# Substitutions in a minibinder against PilP

The target was the type IV pilus biogenesis protein PilP from Cupriavidus.

Target sequence: MMLAALRATAEAQNVRLAEAERTLADLETLLTSLPKATTQKAKEEISTSMQAARKTVATAKSTKVEVSALPVEFMTAEKSGISAFEKESVVIAGARHAVGARLPSGEVLVAVDPQSRTVVTDKRIVNVPN

Starting binder: NLSEEAKENFLAILVHLAPPGSFLNYIIDGKKAGVISMDDIRILLENPNSKKQRETLERMKKRFEKNREKILKEYGKEAVEFFEELFKEFL

Predicted starting complex, target first:
Amino acid sequence: MMLAALRATAEAQNVRLAEAERTLADLETLLTSLPKATTQKAKEEISTSMQAARKTVATAKSTKVEVSALPVEFMTAEKSGISAFEKESVVIAGARHAVGARLPSGEVLVAVDPQSRTVVTDKRIVNVPN
Amino acid sequence: NLSEEAKENFLAILVHLAPPGSFLNYIIDGKKAGVISMDDIRILLENPNSKKQRETLERMKKRFEKNREKILKEYGKEAVEFFEELFKEFL
């Protein structure tokens, strides 16, 4: 039951990953065709964020995880550092992290199940019960 | 803080407000909530410091306000706060 729900969540997040790739490609196209209104400083800020987004998408695509083989850990909200469980993201230290992002722990976020307050990383399954 | 030159660029403001690597989430959520379209982004980037930019942002803000409660429920307060701050920087 839990395993099937986590697999369904992971498949939905693959669909979101494809949308992220499409959006990123569209933004790259817009930026390439936009020669005049952008200062050098703005270009550098956008380039840095675009590179980070590209890395996040690439990491998510390359991360293969067998959910049934991952250890399960239970922890409190304080110990986990997760203040919110959202559709396809978590909030840690005020920052929203999408599936595919490298969390402050160094782990890659693979799936989120807000209903069960569970996240899957490339290293483990973390459940943060109420 | 953003430079005044960067404040002309919608994407520069958007990526400045979002943590590194996460700004796409706000674009995707904004698209799903009906607040942002890629056409909106294109118009904003092509028309800095213009009446067309302001009109486009005002339409986006109206869509945000109409869907505020839905966005809060489906995407959380951090998403609402992000869009609030985004529109403050322009309007």

All structures and binding effects here were computed rather than measured, so read them as predictions.

## Helix 3 and the loop leading into it

The first variant combined Phe23Glu and Leu24Ile in binder helix 3. Phe23 had lain against target Leu27, Ser49, Met50 and Ala53, and binder Leu24 against target Thr23, Leu24 and Ala53. The prediction called the pair far worse than the starting design. No reliable binding pose emerged, plausibly because a carboxylate was costly to bury among hydrophobic side chains, though the isoleucine may have contributed.

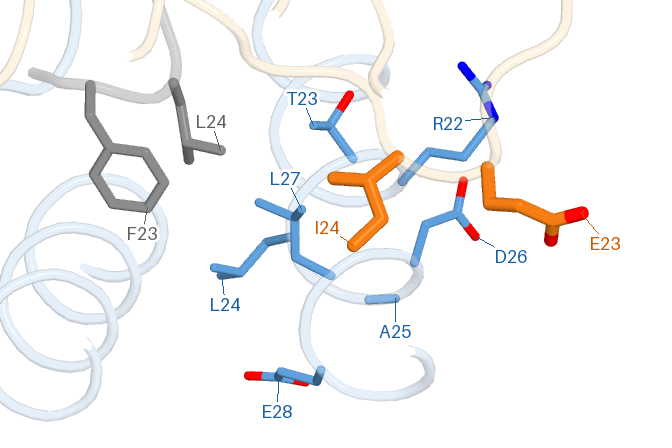
Phe23Glu and Leu24Ile laid onto the earlier design's pose near target Thr23, Leu24 and Leu27, with old side chains gray, new ones orange and target residues blue. Dashes in these pictures mark polar contacts in a single prediction; the description keeps to bonds found in a majority of the models.

Ser3Glu and Gly21Tyr replaced a loop serine that grazed target Lys41 and a helix 3 glycine that skimmed target Ser49, Ala52, Ala53 and Thr56. Predicted affinity rose, and this became the running best. Binder Glu3 rested against target Lys41, while the tyrosine reached target Thr56 and Ala98. A ring bridging the target's helix and strand probably covered surface that glycine left open, but the substitutions were not tested separately.

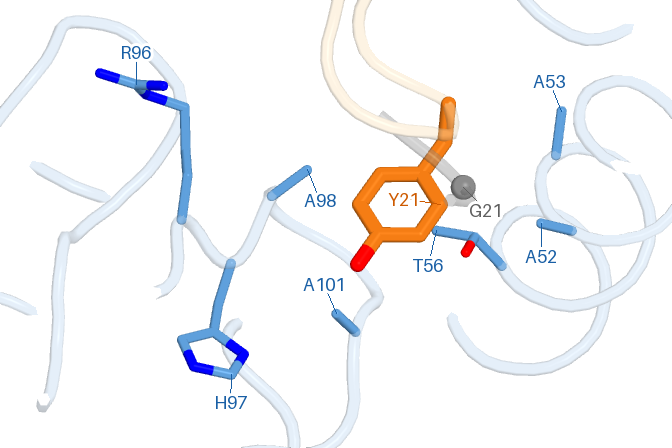
Gly21Tyr beside target Ala53, Thr56 and Ala98.

Pro20Gly and Ser22Glu flanked the new tyrosine. The loop proline had leaned on target Ala52, and the serine had just reached target Ala98. According to the prediction, the binder held the target about as well as before, and the pair was set aside. The glycine backbone hydrogen-bonded to target Ser49, but the glutamate only brushed target Arg96, His97 and Ala98. Contacts lost at target Lys41 and Glu45 may have offset any benefit.

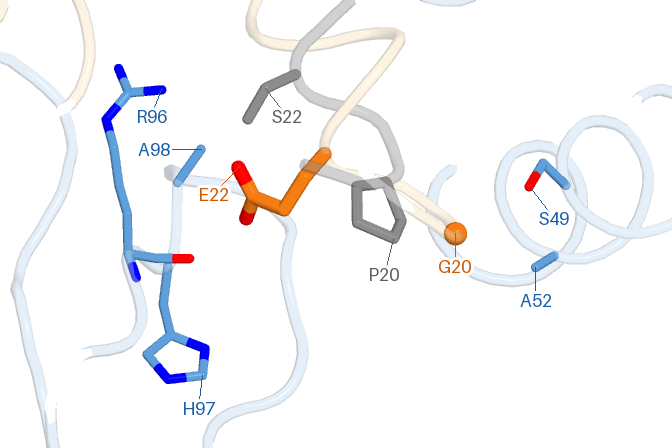
Pro20Gly and Ser22Glu with target Ser49, Ala52, Arg96 and Ala98.

Pro20Gly and Ser22Glu then returned with Glu78Thr, in helix 6, where the binder's glutamate had pressed against the like-charged target Glu86. This set outperformed the running best in the prediction, and all three were carried forward. Binder Gly20 again bonded to target Ser49, and binder Glu22 now made a salt bridge with target Arg96 and a hydrogen bond to the target's Ala98 backbone. Only Thr78 distinguished this variant from the previous one, so relieving the repulsion probably let the binder settle against the target's strands.

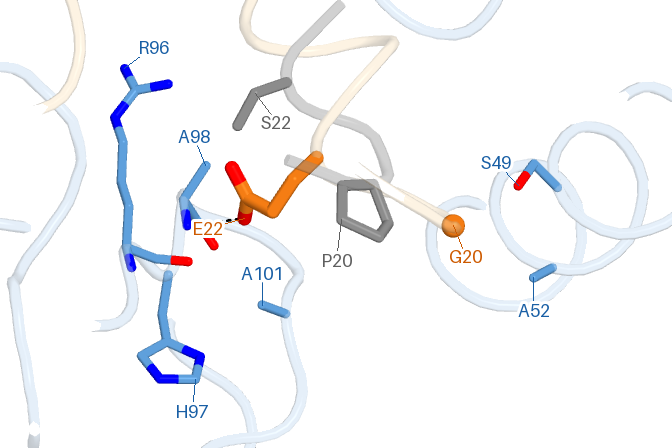
Ser22Glu and Pro20Gly with target Ser49, Arg96, His97 and Ala98.

Leu2Val, Asn25Asp and Lys77Met came next. Binder Asn25, in helix 3, had hydrogen-bonded to target Arg16 and touched target Ala98, while the leucine and lysine had grazed target Glu45 and Glu86, respectively. With these in the binder, predicted affinity fell. The aspartate formed a salt bridge with Arg16 but gave up Ala98, the other two made no lasting contact, and binder Tyr21 lost target Val99. The new charge pair apparently did not cover those losses.

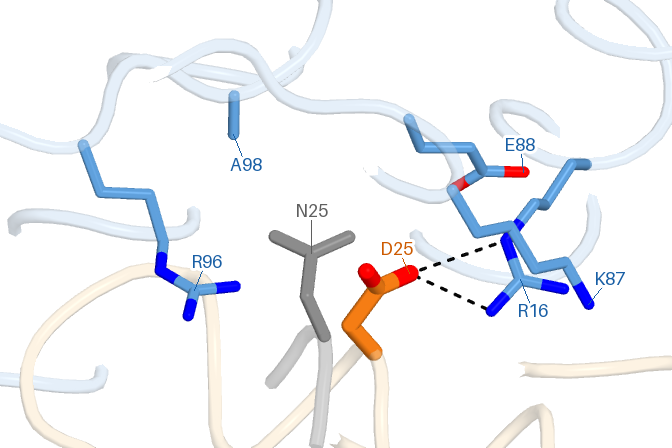
Asn25Asp near target Arg16, Arg96 and Ala98.

Gly20Phe, Tyr26Lys and Thr78Glu changed the glycine bonded to target Ser49, a helix 3 tyrosine lying against target Arg96, and the threonine near target Glu86. The computed verdict was a large loss, with no dependable pose. Each substitution offered a possible cause: bulk in a close-fitting loop, a positive charge beside Arg96, and restored repulsion with Glu86.

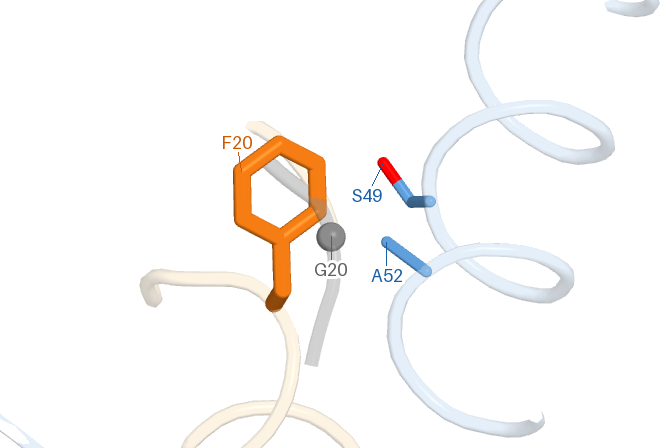
Gly20Phe with target Ser49 and Ala52.

Glu5His, Gly20Val and Tyr21Trp were made together. Binder Glu5, in helix 1, had touched target Thr39, and the glycine had bonded to target Ser49. The tyrosine had nestled among target Ala53, Thr56, Val57 and Ala98 through Ala101, hydrogen-bonding to the Val99 backbone. The prediction called this far worse. Histidine found target Lys41 and Glu45, but valine lost the Ser49 bond, and tryptophan lost target Val99 through Ala101. The larger ring probably could not replace tyrosine's fit and hydroxyl, although its share of the loss was not isolated.

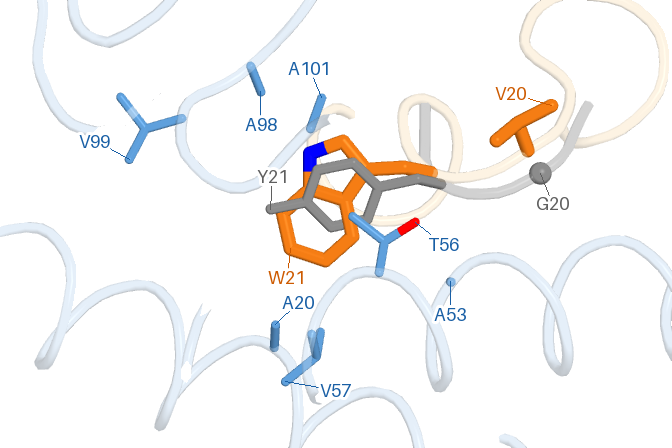
Tyr21Trp and Gly20Val with target Ala53, Thr56, Val57 and Val99.

## Around target Arg96

Ala79Val altered a helix 6 residue with no persistent target contact. The variant showed a gain in predicted affinity and became the running best. Valine itself only grazed target Arg96, but binder Glu22 now touched target His97, binder Tyr75 met target Lys87, and the binder's Lys77 backbone bonded to target Glu86. A few contacts elsewhere lapsed. The benefit was probably indirect, with the added bulk adjusting how neighbouring residues met the target.

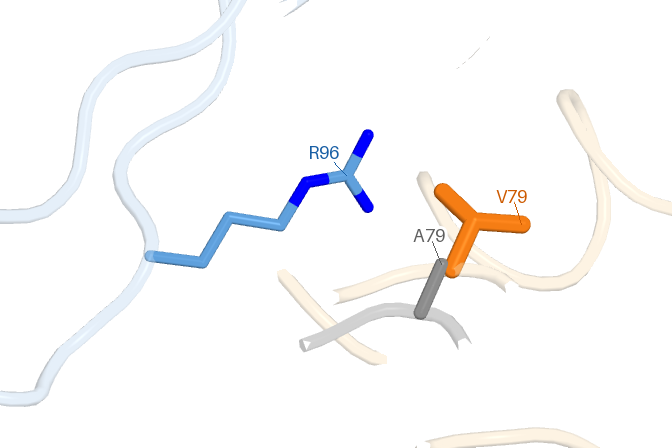
Ala79Val beside target Arg96.

Glu22Gln removed the charge from the helix 3 residue that paired with target Arg96, touched target His97 and bonded to the target's Ala98 backbone. According to the prediction, it made the binder far worse at holding the target. Glutamine managed only a hydrogen bond to the Arg96 backbone, and binder Tyr75 and Thr78 lost contacts too. Since the two side chains are nearly the same size, the charge was probably what secured this region.

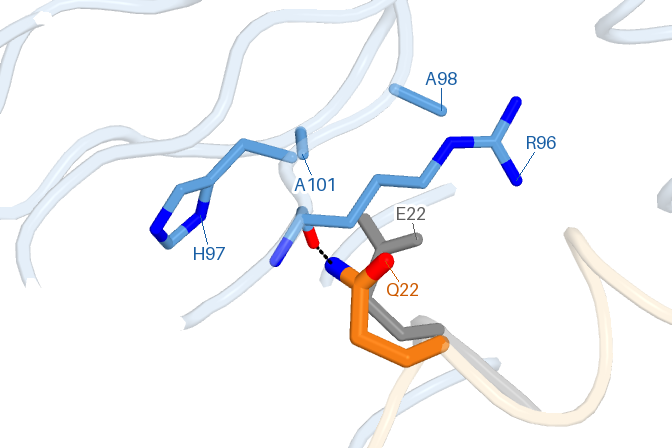
Glu22Gln with target Arg96, His97 and Ala98.

## The target's helical face and the interface rim

Leu11Tyr and Ala12Leu enlarged neighbours in binder helix 2. Both had touched target Ile46, and Leu11 also met target Leu31. In the prediction, the pair fell far short of the running best. The tyrosine added target Met50 and a hydrogen bond to target Ser49, and the leucine added target Ala42 and Glu45. However, binder Asn9 and Gly20 lost their hydrogen bonds, suggesting that the bulk displaced the surrounding interface.

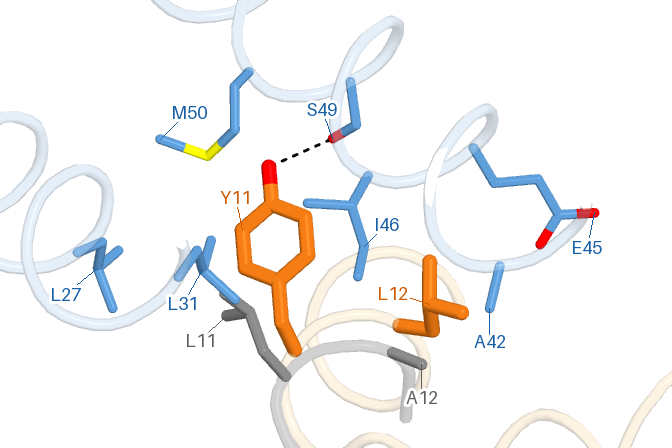
Leu11Tyr and Ala12Leu against target Leu31, Ala42, Ile46 and Ser49.

Glu74Arg reversed a charge in binder helix 5 that had only just reached target Lys87. When it went into the binder, predicted affinity fell sharply. The arginine put positive charge beside that lysine, and binder Tyr75 lost its contact there. Repulsion was the likely cause, even at so peripheral a position.

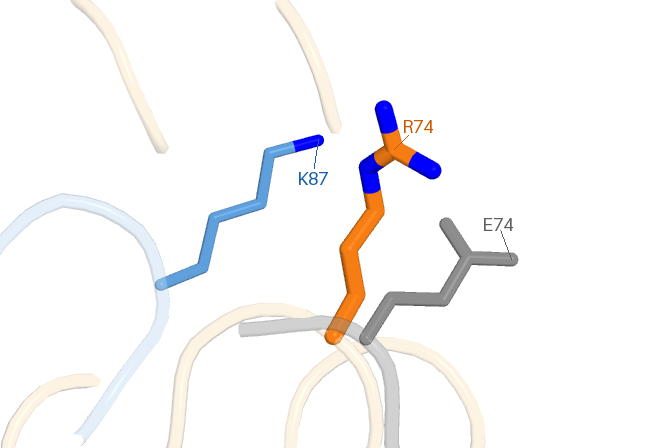
Glu74Arg beside target Lys87.

Arg42Lys changed a helix 4 residue that lay across target Leu30. The computed verdict was roughly neutral, and arginine stayed. Lysine made the same contact, presumably because either side chain's aliphatic stem could cover the leucine.

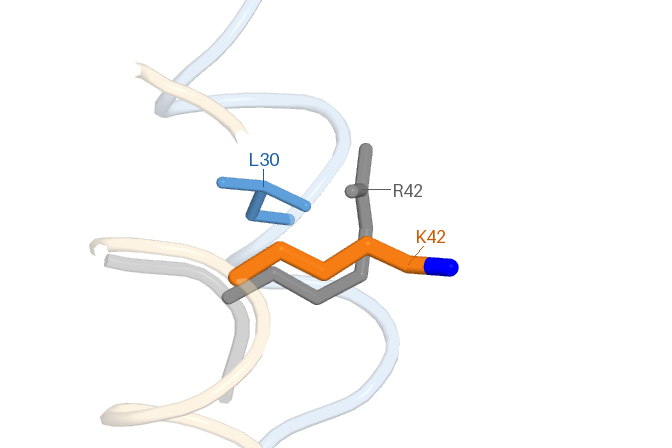
Arg42Lys against target Leu30.

Phe23Arg and Leu24His revisited helix 3, where the phenylalanine had touched target Leu27, Ser49 and Met50, and the leucine target Ala20, Thr23 and Leu24. The prediction called the variant far worse, and it gave no trustworthy pose. As with glutamate at binder position 23, burying a charge in this largely hydrophobic patch was a likely problem, though again position 24 changed alongside it.

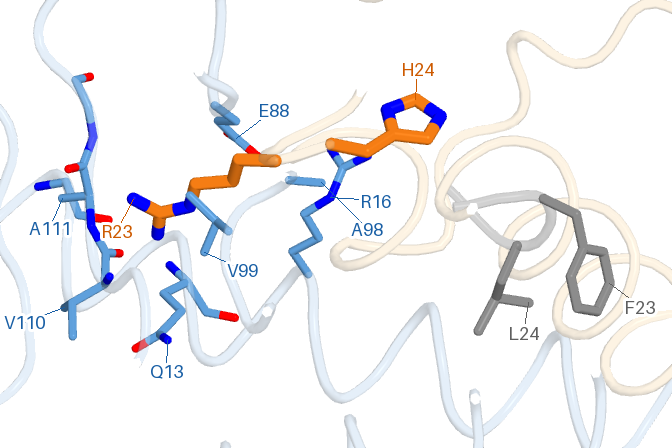
Phe23Arg and Leu24His laid onto the earlier design's pose, with target Gln13, Arg16, Ala98 and Val99 drawn.

Gly20Glu changed only the loop residue whose backbone bonded to target Ser49. The variant showed a loss of predicted affinity. Glutamate kept that bond and added contact with target Ala52, while binder Phe23 lost target Leu27. The side chain may have shifted the start of helix 3, but the local contacts did not explain the result.

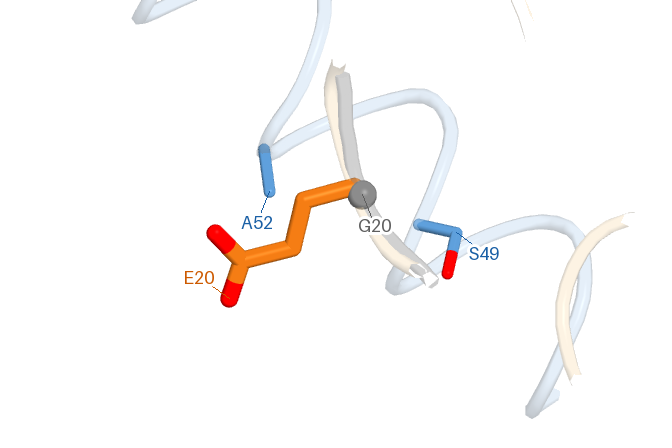
Gly20Glu with target Ser49 and Ala52.

## Helices 2 and 3 across the target's helices and strands

Tyr21Lys, Glu22Arg and Asp29Ala all fell in binder helix 3. The tyrosine had spanned target Thr56, Val57 and Ala98 through Ala101; the glutamate had paired with target Arg96, and the aspartate with both target Arg16 and Arg96. According to the prediction, the binder held the target far less well. Lysine retained only Thr56, and neither arginine nor alanine found a stable partner. Losing the ring and the salt bridges together probably explained the drop.

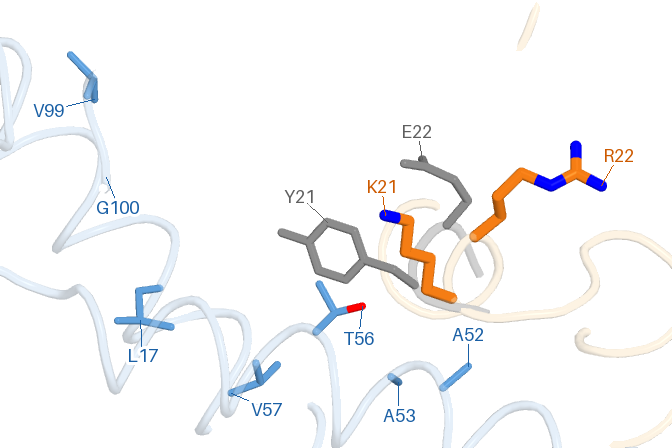
Tyr21Lys and Glu22Arg near target Thr56, Val57, Val99 and Gly100.

Glu3Gln, Leu11Phe and Glu74Tyr replaced two glutamates that brushed target Lys41 and Lys87, and the helix 2 leucine on target Leu31 and Ile46. The set was predicted to underperform the running best by a wide margin. Glutamine made no lasting contact, and tyrosine merely grazed Lys87. The phenylalanine added target Leu27 and Met50, while binder Phe23 lost that same Leu27. The rings may have competed for space, or removing acids near the target's lysines may have cost attraction.

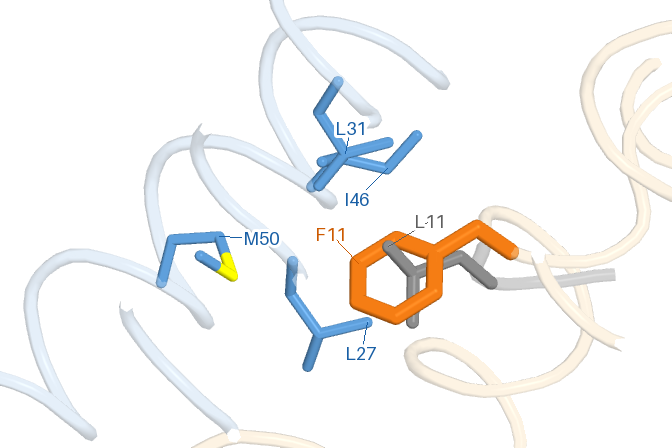
Leu11Phe among target Leu27, Leu31, Ile46 and Met50.

Asn25Phe and Asp29Asn changed the helix 3 residues that held target Arg16 by a hydrogen bond and a salt bridge; they had also engaged target Ala98 and Arg96, respectively. With both in the binder, predicted affinity dropped steeply. The phenylalanine lay against target Lys87 and Glu88 instead, and the new asparagine made no consistent contact. Losing polar partners for the target's arginines was the likely cost.

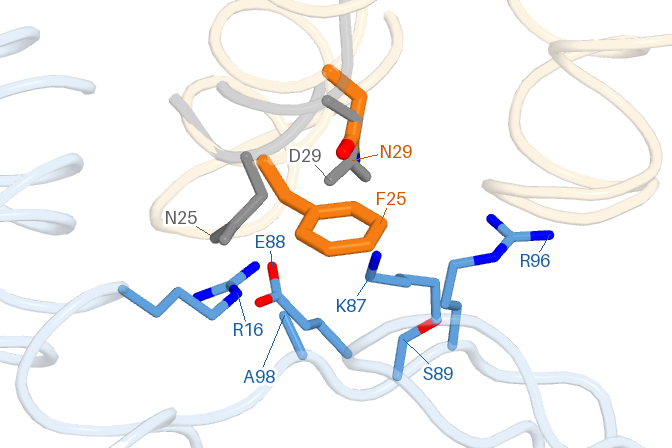
Asn25Phe and Asp29Asn with target Arg16, Lys87, Glu88 and Arg96.

Leu24Phe and Tyr75Phe replaced the helix 3 leucine on target Ala20, Thr23 and Leu24 and the helix 5 tyrosine on target Lys87. The computed verdict was a large loss. Binder Phe75 kept its contact, and binder Phe24 reached further, to target Leu27, Ala53 and Val57. Yet binder Tyr21 lost contact with target Val99, and binder Ala12 with target Ile46. The ring at position 24 may have acted as a wedge, though the missing hydroxyl at 75 could also have mattered.

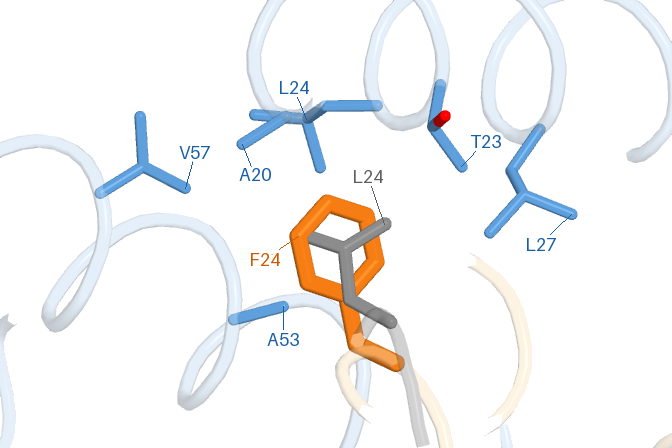
Leu24Phe among target Ala20, Thr23, Leu24, Leu27, Ala53 and Val57.

Phe23Ile, Tyr26Gln and Gly76His altered the ring on target Leu27, Ser49 and Met50, the ring on target Arg96, and a loop glycine near target Glu86. The prediction called the set far worse. Histidine settled against Glu86, but isoleucine scarcely reached Leu27 and Met50, glutamine let go of Arg96, and binder Tyr21 lost its bond to target Val99. Hydrophobicity alone may not have sufficed at position 23 without the ring's reach, but the three effects could not be separated.

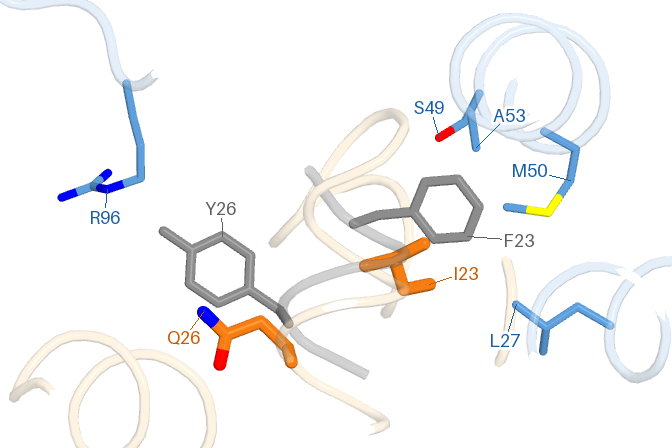
Phe23Ile and Tyr26Gln with target Leu27, Met50 and Arg96.

## The whole interface

The best design overall was the Ala79Val variant, which also carried Ser3Glu, Pro20Gly, Gly21Tyr, Ser22Glu and Glu78Thr. It was predicted to bind far better than the starting design, and its interface was modelled with confidence.

Final binder: NLEEEAKENFLAILVHLAPGYEFLNYIIDGKKAGVISMDDIRILLENPNSKKQRETLERMKKRFEKNREKILKEYGKTVVEFFEELFKEFL

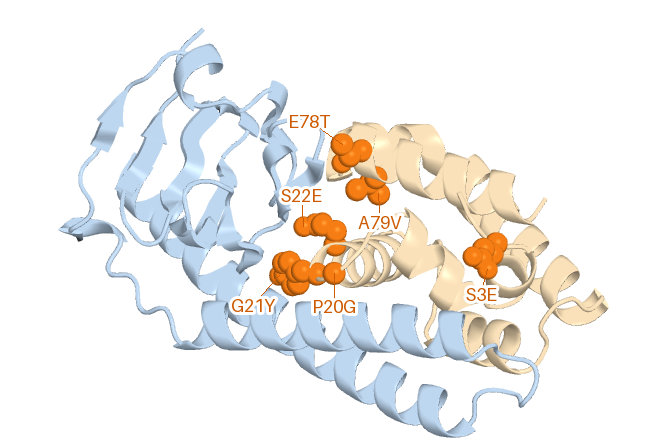
The final complex, with the target pale blue, the binder pale orange and side chains that differ from the start as orange spheres.

The predictions favored an interface built on binder helix 3. They preferred a tyrosine at position 21, bridging target Thr56 and Val57 to the target's Val99 backbone, with a phenylalanine at 23 and a leucine at 24 on the target's helical face. Beside these hydrophobic residues, they favored acids at binder positions 22 and 29 for target Arg96 and Arg16, supported by binder Asn25 and Tyr26. The evidence was cleanest for Glu22, since the others were changed only in combination.

Around that core, the predictions favored glycine at binder position 20, modest aliphatic side chains at 11 and 12, and valine over alanine at 79. They also preferred a neutral threonine at 78 beside target Glu86 and an acid at 74 near target Lys87, while binder position 42 accepted either arginine or lysine.

They disfavored variants that put charge at binder position 23, removed the acids facing the target's arginines, or placed like charges beside target Glu86 or Lys87. Variants with larger rings at binder positions 11 or 24 also fared poorly in the predictions: those side chains touched more of the target, but established contacts elsewhere gave way.